Antibody Fv variants against the molybdopterin synthase sulfur carrier subunit

Target, the molybdopterin synthase sulfur carrier subunit from Pseudomonadota: MTSKVKILYFASLREAVGCAGEELDLPAGVGTVGALRSHLAARGEGWQALAAGRNVRAALNQKMAGADASLDAGDEVAFFPPVTGG

Starting Fv, with heavy (HC) and light (LC) chains each numbered sequentially: VH: QVQLQESGPGLVKPSETLSLTCTVSGFLDDDDPYHWVRQAPGKGLEWLGVILGPTYAFYNTPFTSRLTISVDTSKNQFSLKLSSVTAADTAVYYCARASELDMDHWGQGTLVTVSS VL: EIVLTQSPDFQSVTPKEKVTITCRASQSVDDNLHWYQQKPDQSPKLLIKHATTLQSGIPSRFSGSGSGTDFTLTINSLEAEDAATYYCQQGDWLPLTFGQGTKLEIK

Predicted structure:
């Protein structure tokens, strides 16, 4: 089974999780951006920055995506905090 | 203390490419968002786009086909290229950076006039 | 696209008066609403971030309130140097957007 996604972390989220990105084989039941956030946050410690209710935004294949956006194999998901205008 | 300075030609001919560079004093941290914003004479602020990392940029909808934002961390610079300009692109162009410690970092702005 | 509507567009005010500027978002932006001051021929200057947090170096007469869709910038005792145009900006969802601006002048 090759349901891999590429995950990128930016700004304070990159610092919190300690890496710039990863490739992940999607676990069963992780089929949306929101489910992916919950899965990653369950790792604990710095990963809790991704928890539901935390101030995080996502892009799916370089387009803004909400929690219910579906994930497919080969997708690229980026996580970043909301952006101030300078 | 971070300072930003826009540079580039002040006059660009219609249909050509507007090219600007923002130089970040000290250190350009590629984890921070870097923005371009413009303001037509007598008008409000218009967000153009942001670069989050060397290869990850977002552009405002009207500009997706004409705008490229790039970063060169070795030179502490990020750049704007806007193709196929018209008089409607005449504006003061600002570069800006956001960070938790220094949230008010704008360049001084540079006027670009699109005219024959 | 999230539209931000400021009110009023223009206000002439007397020094020492309290000034209130509102910003209404077309959908919730939570607390990701920021306020800027721009004086003629100058760059915008961040005043308030995340709806309520006063930026370092900004006088305490400035304050922000609100969440969701309705936000307010307040200047409690207007000073002459506060004559400027004020913009709200949402950072919740790309593309980032600004309000149309509110110009304050001193009577």
């Amino acid at each position: 089974m090759t349901s891999k996604v590429k995950i990128l972390y930016f700004a304070s989220l990159r610092e919190a999780v300690g890496c710039a990105g990863e490739e992940l084989d999607l676990p069963a039941g992780v089929g949306t951006v929101g489910a992916l956030r919950s899965h990653l946050a369950a790792r604990g410690e710095g990963w809790q920055a991704l928890a539901a209710g935390r101030n995080v935004r996502a892009a799916l294949n370089q387009k803004m995506a909400g929690a219910d956006a579906s994930l497919d194999a080969g997708d690229e998901v980026a996580f970043f905090p909301p952006v101030t205008g300078g | 203390q971070v300072q930003l300075q826009e540079s580039g030609p002040g006059l660009v001919k219609p249909s050509e490419t507007l090219s600007l560079t923002c130089t970040v004093s000290g250190f350009l941290d590629d984890d921070d968002p870097y923005h371009w914003v413009r303001q037509a004479p007598g008008k409000g602020l218009e967000w153009l786009g942001v670069i989050l990392g060397p290869t990850y940029a977002f552009y405002n909808t009207p500009f997706t086909s004409r705008l490229t934002i790039s970063v060169d961390t070795s030179k502490n610079q990020f750049s704007l290229k806007l193709s196929s300009v018209t008089a409607a692109d005449t504006a003061v162009y600002y570069c800006a950076r956001a960070s938790e410690l220094d949230m008010d970092h704008w360049g001084q702005g540079t006027l670009v006039t699109v005219s024959s | 696209e999230i539209v931000l509507t400021q009110s009023p567009d223009f206000q002439s005010v007397t020094p020492k008066e309290k000034v209130t500027i509102t910003c209404r978002a077309s959908q919730s932006v939570d607390d990701n609403l920021h306020w800027y001051q721009q004086k003629p021929d100058q760059s915008p200057k961040l005043l308030i971030k995340h709806a309520t947090t006063l930026q370092s170096g900004i006088p305490s007469r400035f304050s922000g309130s609100g969440s969701g869709t309705d936000f307010t910038l307040t200047i409690n005792s207007l000073e002459a140097e506060d004559a400027a145009t004020y913009y709200c900006q949402q950072g919740d969802w790309l593309p980032l957007t600004f309000g149309q601006g509110t110009k304050l002048e001193i009577k």

All structures and outcomes here were predicted by computation, and none was measured experimentally.

1. HC D102G in CDR-H3 and LC N32E in CDR-L1 together improved the modelled interface greatly over the start, and this candidate became the reference. HC Asp102 had lacked a stable contact, whereas Gly102 formed a backbone-to-backbone hydrogen bond with target Thr84, perhaps because glycine let the target's C-terminal tail approach. LC Glu32 still lay against target Pro82 and added a hydrogen bond to target Asn55. The pose also shifted, and neither edit can be credited alone.

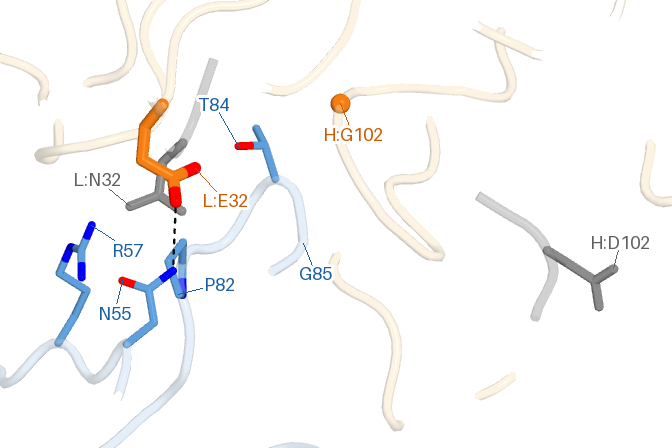
LC N32E and HC D102G, with old side chains gray, new ones orange, and target Asn55, Arg57, Pro82, Thr84 and Gly85 blue. Each close-up shows one of several predicted models, with close polar atoms joined by dashes; the description keeps to bonds found in a majority of the models.

2. With HC P33W in CDR-H1 and LC D92I in CDR-L3, the modelled interface deteriorated sharply. LC Ile92 kept the backbone hydrogen bond to target Arg57 but lost aspartate's salt bridge. HC Trp33 touched target Phe80 as well as proline's partner, Val83, and the binder moved. The lost charge, the added bulk or both may have been responsible.

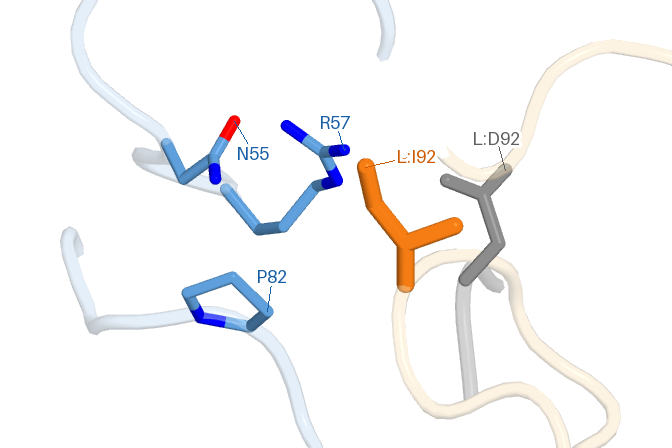
LC D92I beside target Asn55, Arg57 and Pro82.

3. HC S99T in CDR-H3 left the modelled interface essentially unchanged. Neither serine nor threonine made a lasting target contact, so the extra methyl group probably had nothing to act on.

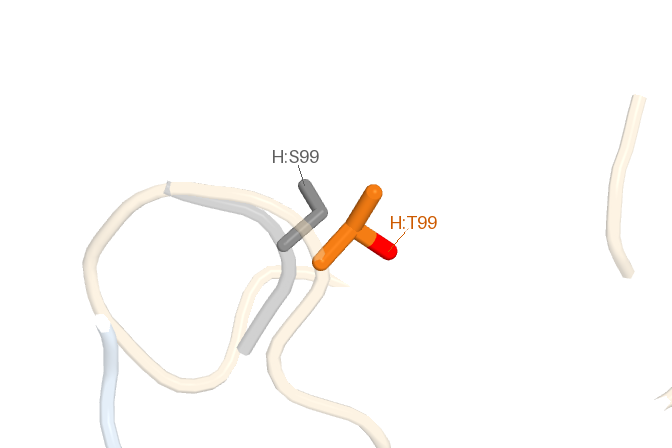
HC S99T, with no target residue near enough to draw.

4. HC E100N in CDR-H3 was expected neither to help nor to hurt. Glutamate's backbone hydrogen bond with target Gly86 gave way to glancing contact with the tail, suggesting that neither this bond nor the charge mattered much.

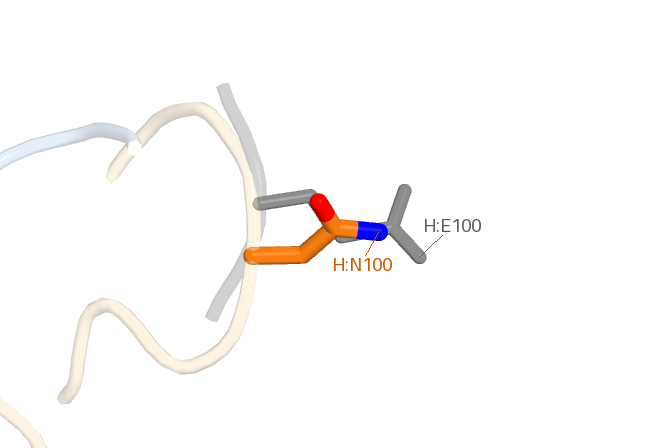
HC E100N, with no target residue within drawing range.

5. LC H34F in CDR-L1 made little difference to the modelled interface. Histidine had hydrogen-bonded to target Thr84, and phenylalanine rested against it instead. Threonine offers both a hydroxyl and a methyl group, which may explain why either ring was tolerated.

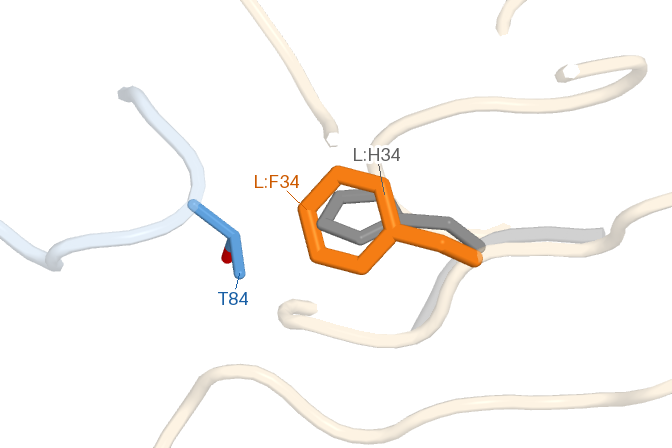
LC H34F next to target Thr84.

6. HC H35V in CDR-H1, combined with LC G91N in CDR-L3, was expected to hurt considerably. HC His35 had pressed against target Val83 and hydrogen-bonded to its backbone, and the shorter, nonpolar valine did neither. LC Asn91, like glycine, only grazed the target around Pro82. A looser hold on target Val83 is a plausible cause, although the edits were not separated.

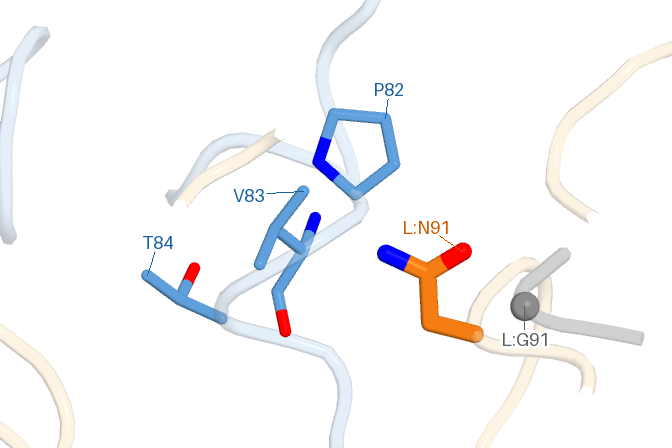
LC G91N near target Pro82, Val83 and Thr84.

7. The single CDR-H1 edit HC P33G made the modelled interface deteriorate. Glycine lost proline's contact with target Val83, the pose changed, and HC His35 and Val50 also let go of that residue. Proline probably supplied both a nonpolar surface and a stiff loop that kept the site in shape.

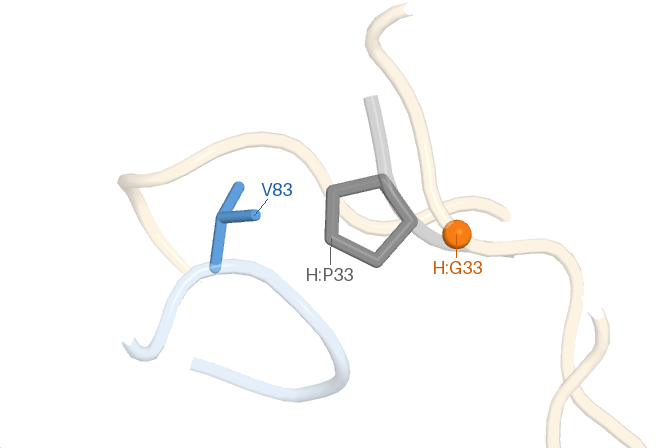
HC P33G beside target Val83.

8. HC F58L in CDR-H2 improved the modelled interface and was carried into the reference. Phenylalanine had lain against target Ala59 and Phe80, while leucine kept Phe80 and exchanged Ala59 for Gln62. A smaller, branched hydrophobic side chain may fit this part of the target's sheet more comfortably.

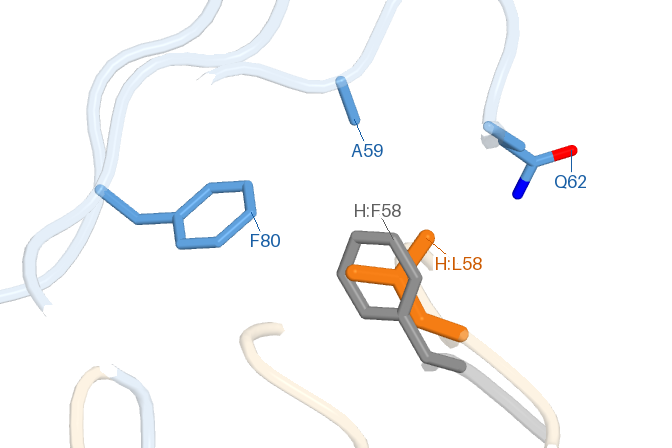
HC F58L among target Ala59, Gln62 and Phe80.

9. After HC D31S in CDR-H1, the modelled interface stayed about level with the reference. Aspartate had formed a salt bridge with Arg14 on a target helix, whereas serine only brushed target Ala11, Arg14 and Glu15. The bridge may have been worth little with the negative target Glu15 so close.

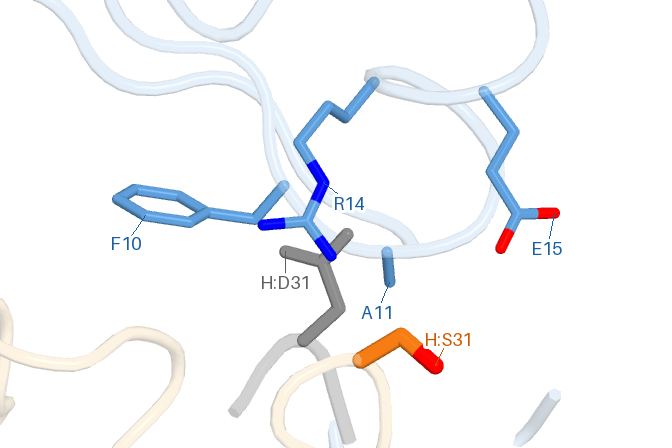
HC D31S near target Phe10, Ala11, Arg14 and Glu15.

10. HC P54F in CDR-H2 was expected to help, and this candidate became the reference. Neither residue touched the target consistently. LC His34 and Gln89 gained hydrogen bonds to target Thr84, but these had also appeared in candidate 9 without benefit, so the contacts do not explain the result.

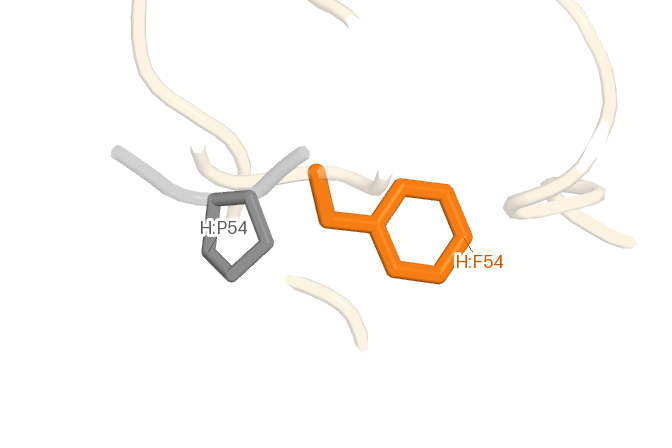
HC P54F, with no target residue close enough to show.

11. With LC W93Y in CDR-L3, the modelled interface deteriorated. Tryptophan had spanned target Arg57, Met64 and Ala65, but tyrosine reached only Met64, and the newly gained hydrogen bonds to target Thr84 disappeared. The broad indole ring seems better suited to covering this patch.

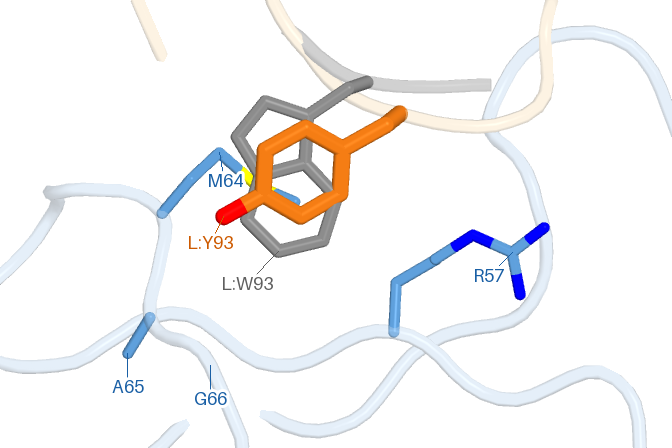
LC W93Y against target Arg57, Met64, Ala65 and Gly66.

12. HC D31Q in CDR-H1 had no clear effect on the modelled interface. Glutamine gave up the salt bridge to target Arg14 but replaced a like-charge approach to target Glu15 with a hydrogen bond. The loss and the gain may have cancelled.

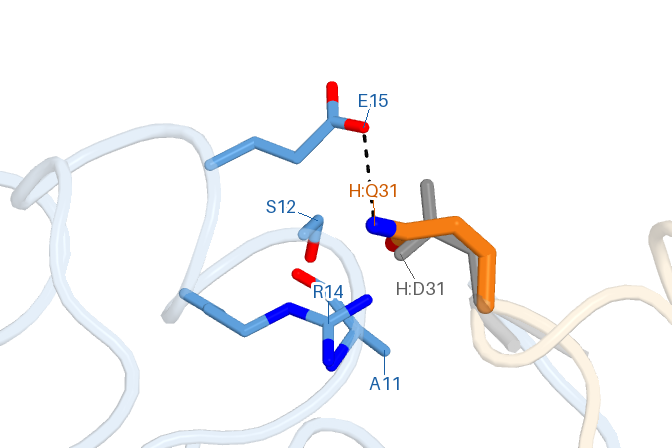
HC D31Q beside target Ala11, Ser12, Arg14 and Glu15.

13. HC E100Q in CDR-H3 was expected to be neutral. Both residues merely skimmed the target tail from Thr84 to Gly86. As with asparagine earlier, the negative charge appeared dispensable.

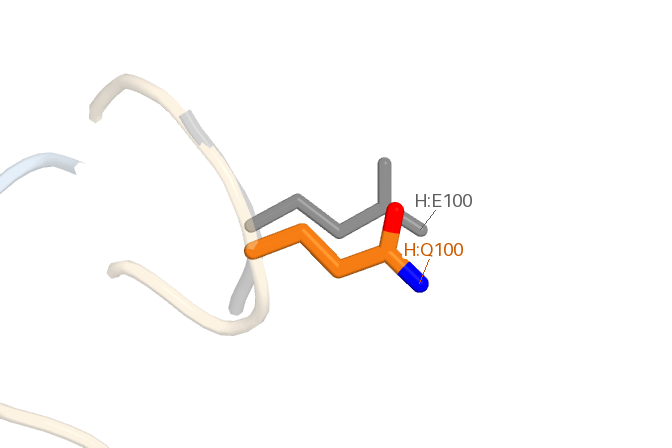
HC E100Q, with no target residue near enough to appear.

14. HC L52Q/G102P, in CDR-H2 and CDR-H3, caused the modelled interface to deteriorate severely. HC Gln52 kept leucine's contacts with target Phe10, Phe80 and Val83, but placed a polar amide among hydrophobic groups. HC Pro102, which has no backbone NH, lost glycine's hydrogen bond with target Thr84. Either change could have been costly, and their shares are unknown.

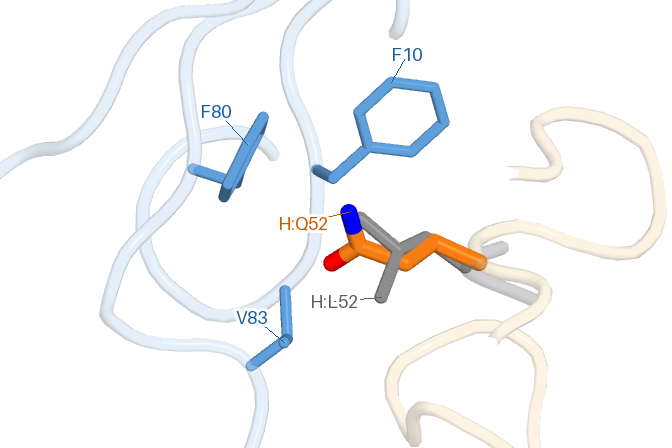
HC L52Q among target Phe10, Phe80 and Val83.

15. LC E32D in CDR-L1 left the modelled interface much as it was. The shorter acid lost the hydrogen bond to target Asn55 and the contact with target Pro82, but formed a salt bridge with target Arg57, apparently an even trade.

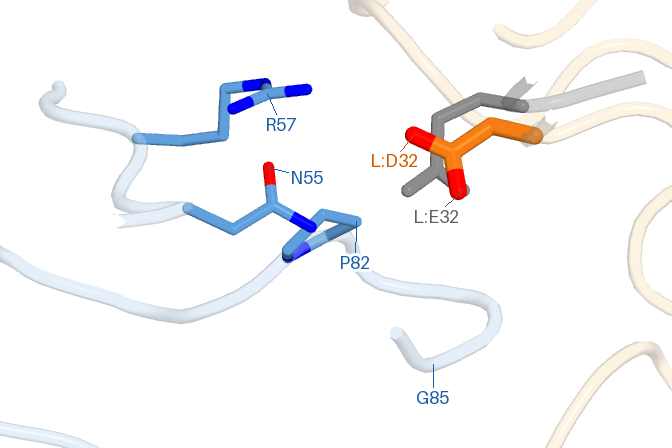
LC E32D near target Asn55, Arg57, Pro82 and Gly85.

16. HC Y56V in CDR-H2 was expected to hurt. Tyrosine had covered target Leu8, Phe10 and Ala78 on the strands, along with Gln62 in a loop. Valine retained only target Phe10 and was probably too small to span this surface. HC Val50 and Leu52 also lost touch with target Val83.

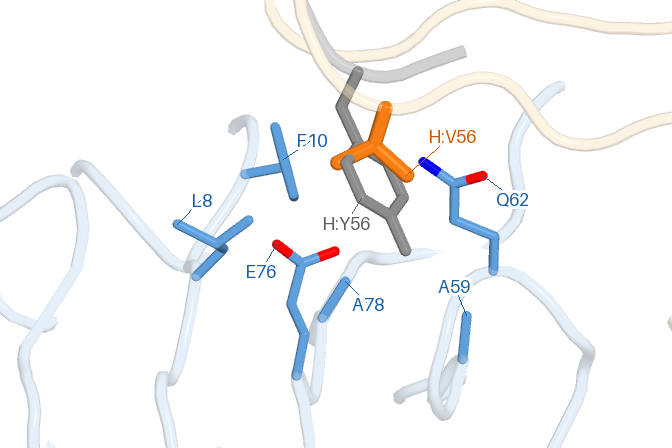
HC Y56V facing target Leu8, Phe10, Gln62 and Ala78.

17. With HC L52Y in CDR-H2, the modelled interface deteriorated greatly. Tyrosine stayed against target Phe10 and Phe80 and added hydrogen bonds to the backbone of target Pro81 and Pro82. However, it lost contact with target Val83, as did HC Pro33 and His35. The larger ring likely disrupted that cluster at a cost the new bonds could not repay.

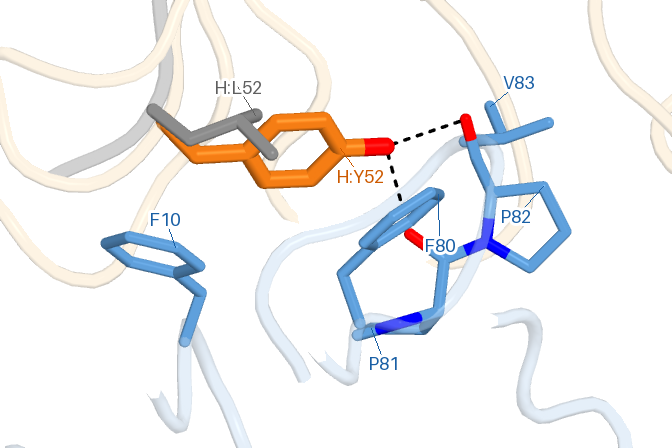
HC L52Y among target Phe10, Phe80, Pro81, Pro82 and Val83.

The best design overall was candidate 10, which carried HC P54F/F58L/D102G and LC N32E. Its modelled interface was greatly improved over the start and was predicted with confidence.

Final sequence: VH: QVQLQESGPGLVKPSETLSLTCTVSGFLDDDDPYHWVRQAPGKGLEWLGVILGFTYALYNTPFTSRLTISVDTSKNQFSLKLSSVTAADTAVYYCARASELGMDHWGQGTLVTVSS VL: EIVLTQSPDFQSVTPKEKVTITCRASQSVDDELHWYQQKPDQSPKLLIKHATTLQSGIPSRFSGSGSGTDFTLTINSLEAEDAATYYCQQGDWLPLTFGQGTKLEIK

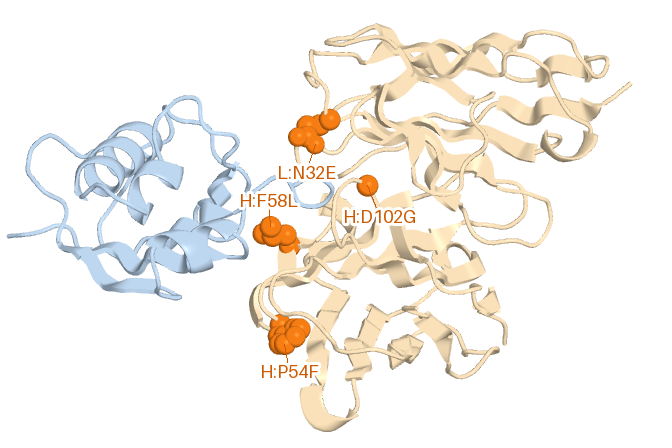
The whole final complex, with the target pale blue, the binder pale orange and the side chains that differ from the start as orange spheres.

The predictions favored a binder that enclosed target Val83 and hydrogen-bonded to the adjoining tail. HC Pro33, His35, Val50 and Leu52, with LC Leu96, surrounded that valine, while HC Gly102 and LC His34 and Gln89 bonded to target Thr84. Glycine at HC 102 was favored jointly with glutamate at LC 32, where aspartate served about equally well.

On the target's sheet, the predictions preferred medium-sized hydrophobic leucines at HC 52 and 58 and a large aromatic at HC 56. Around target Arg57 and Met64, they favored tryptophan at LC 93, beside the salt-bridging LC Asp92. Phenylalanine at HC 54 was preferred for no evident reason, while HC 31, 99 and 100 and LC 34 tolerated the substitutions tried.

The edits predicted to be worth avoiding were tyrosine at HC 52, glycine at HC 33, and smaller side chains at HC 56 or LC 93. HC P33W with LC D92I, HC H35V with LC G91N, and HC L52Q/G102P were strongly disfavored as pairs. Extra hydrogen bonds did not rescue candidates that loosened the packing around target Val83.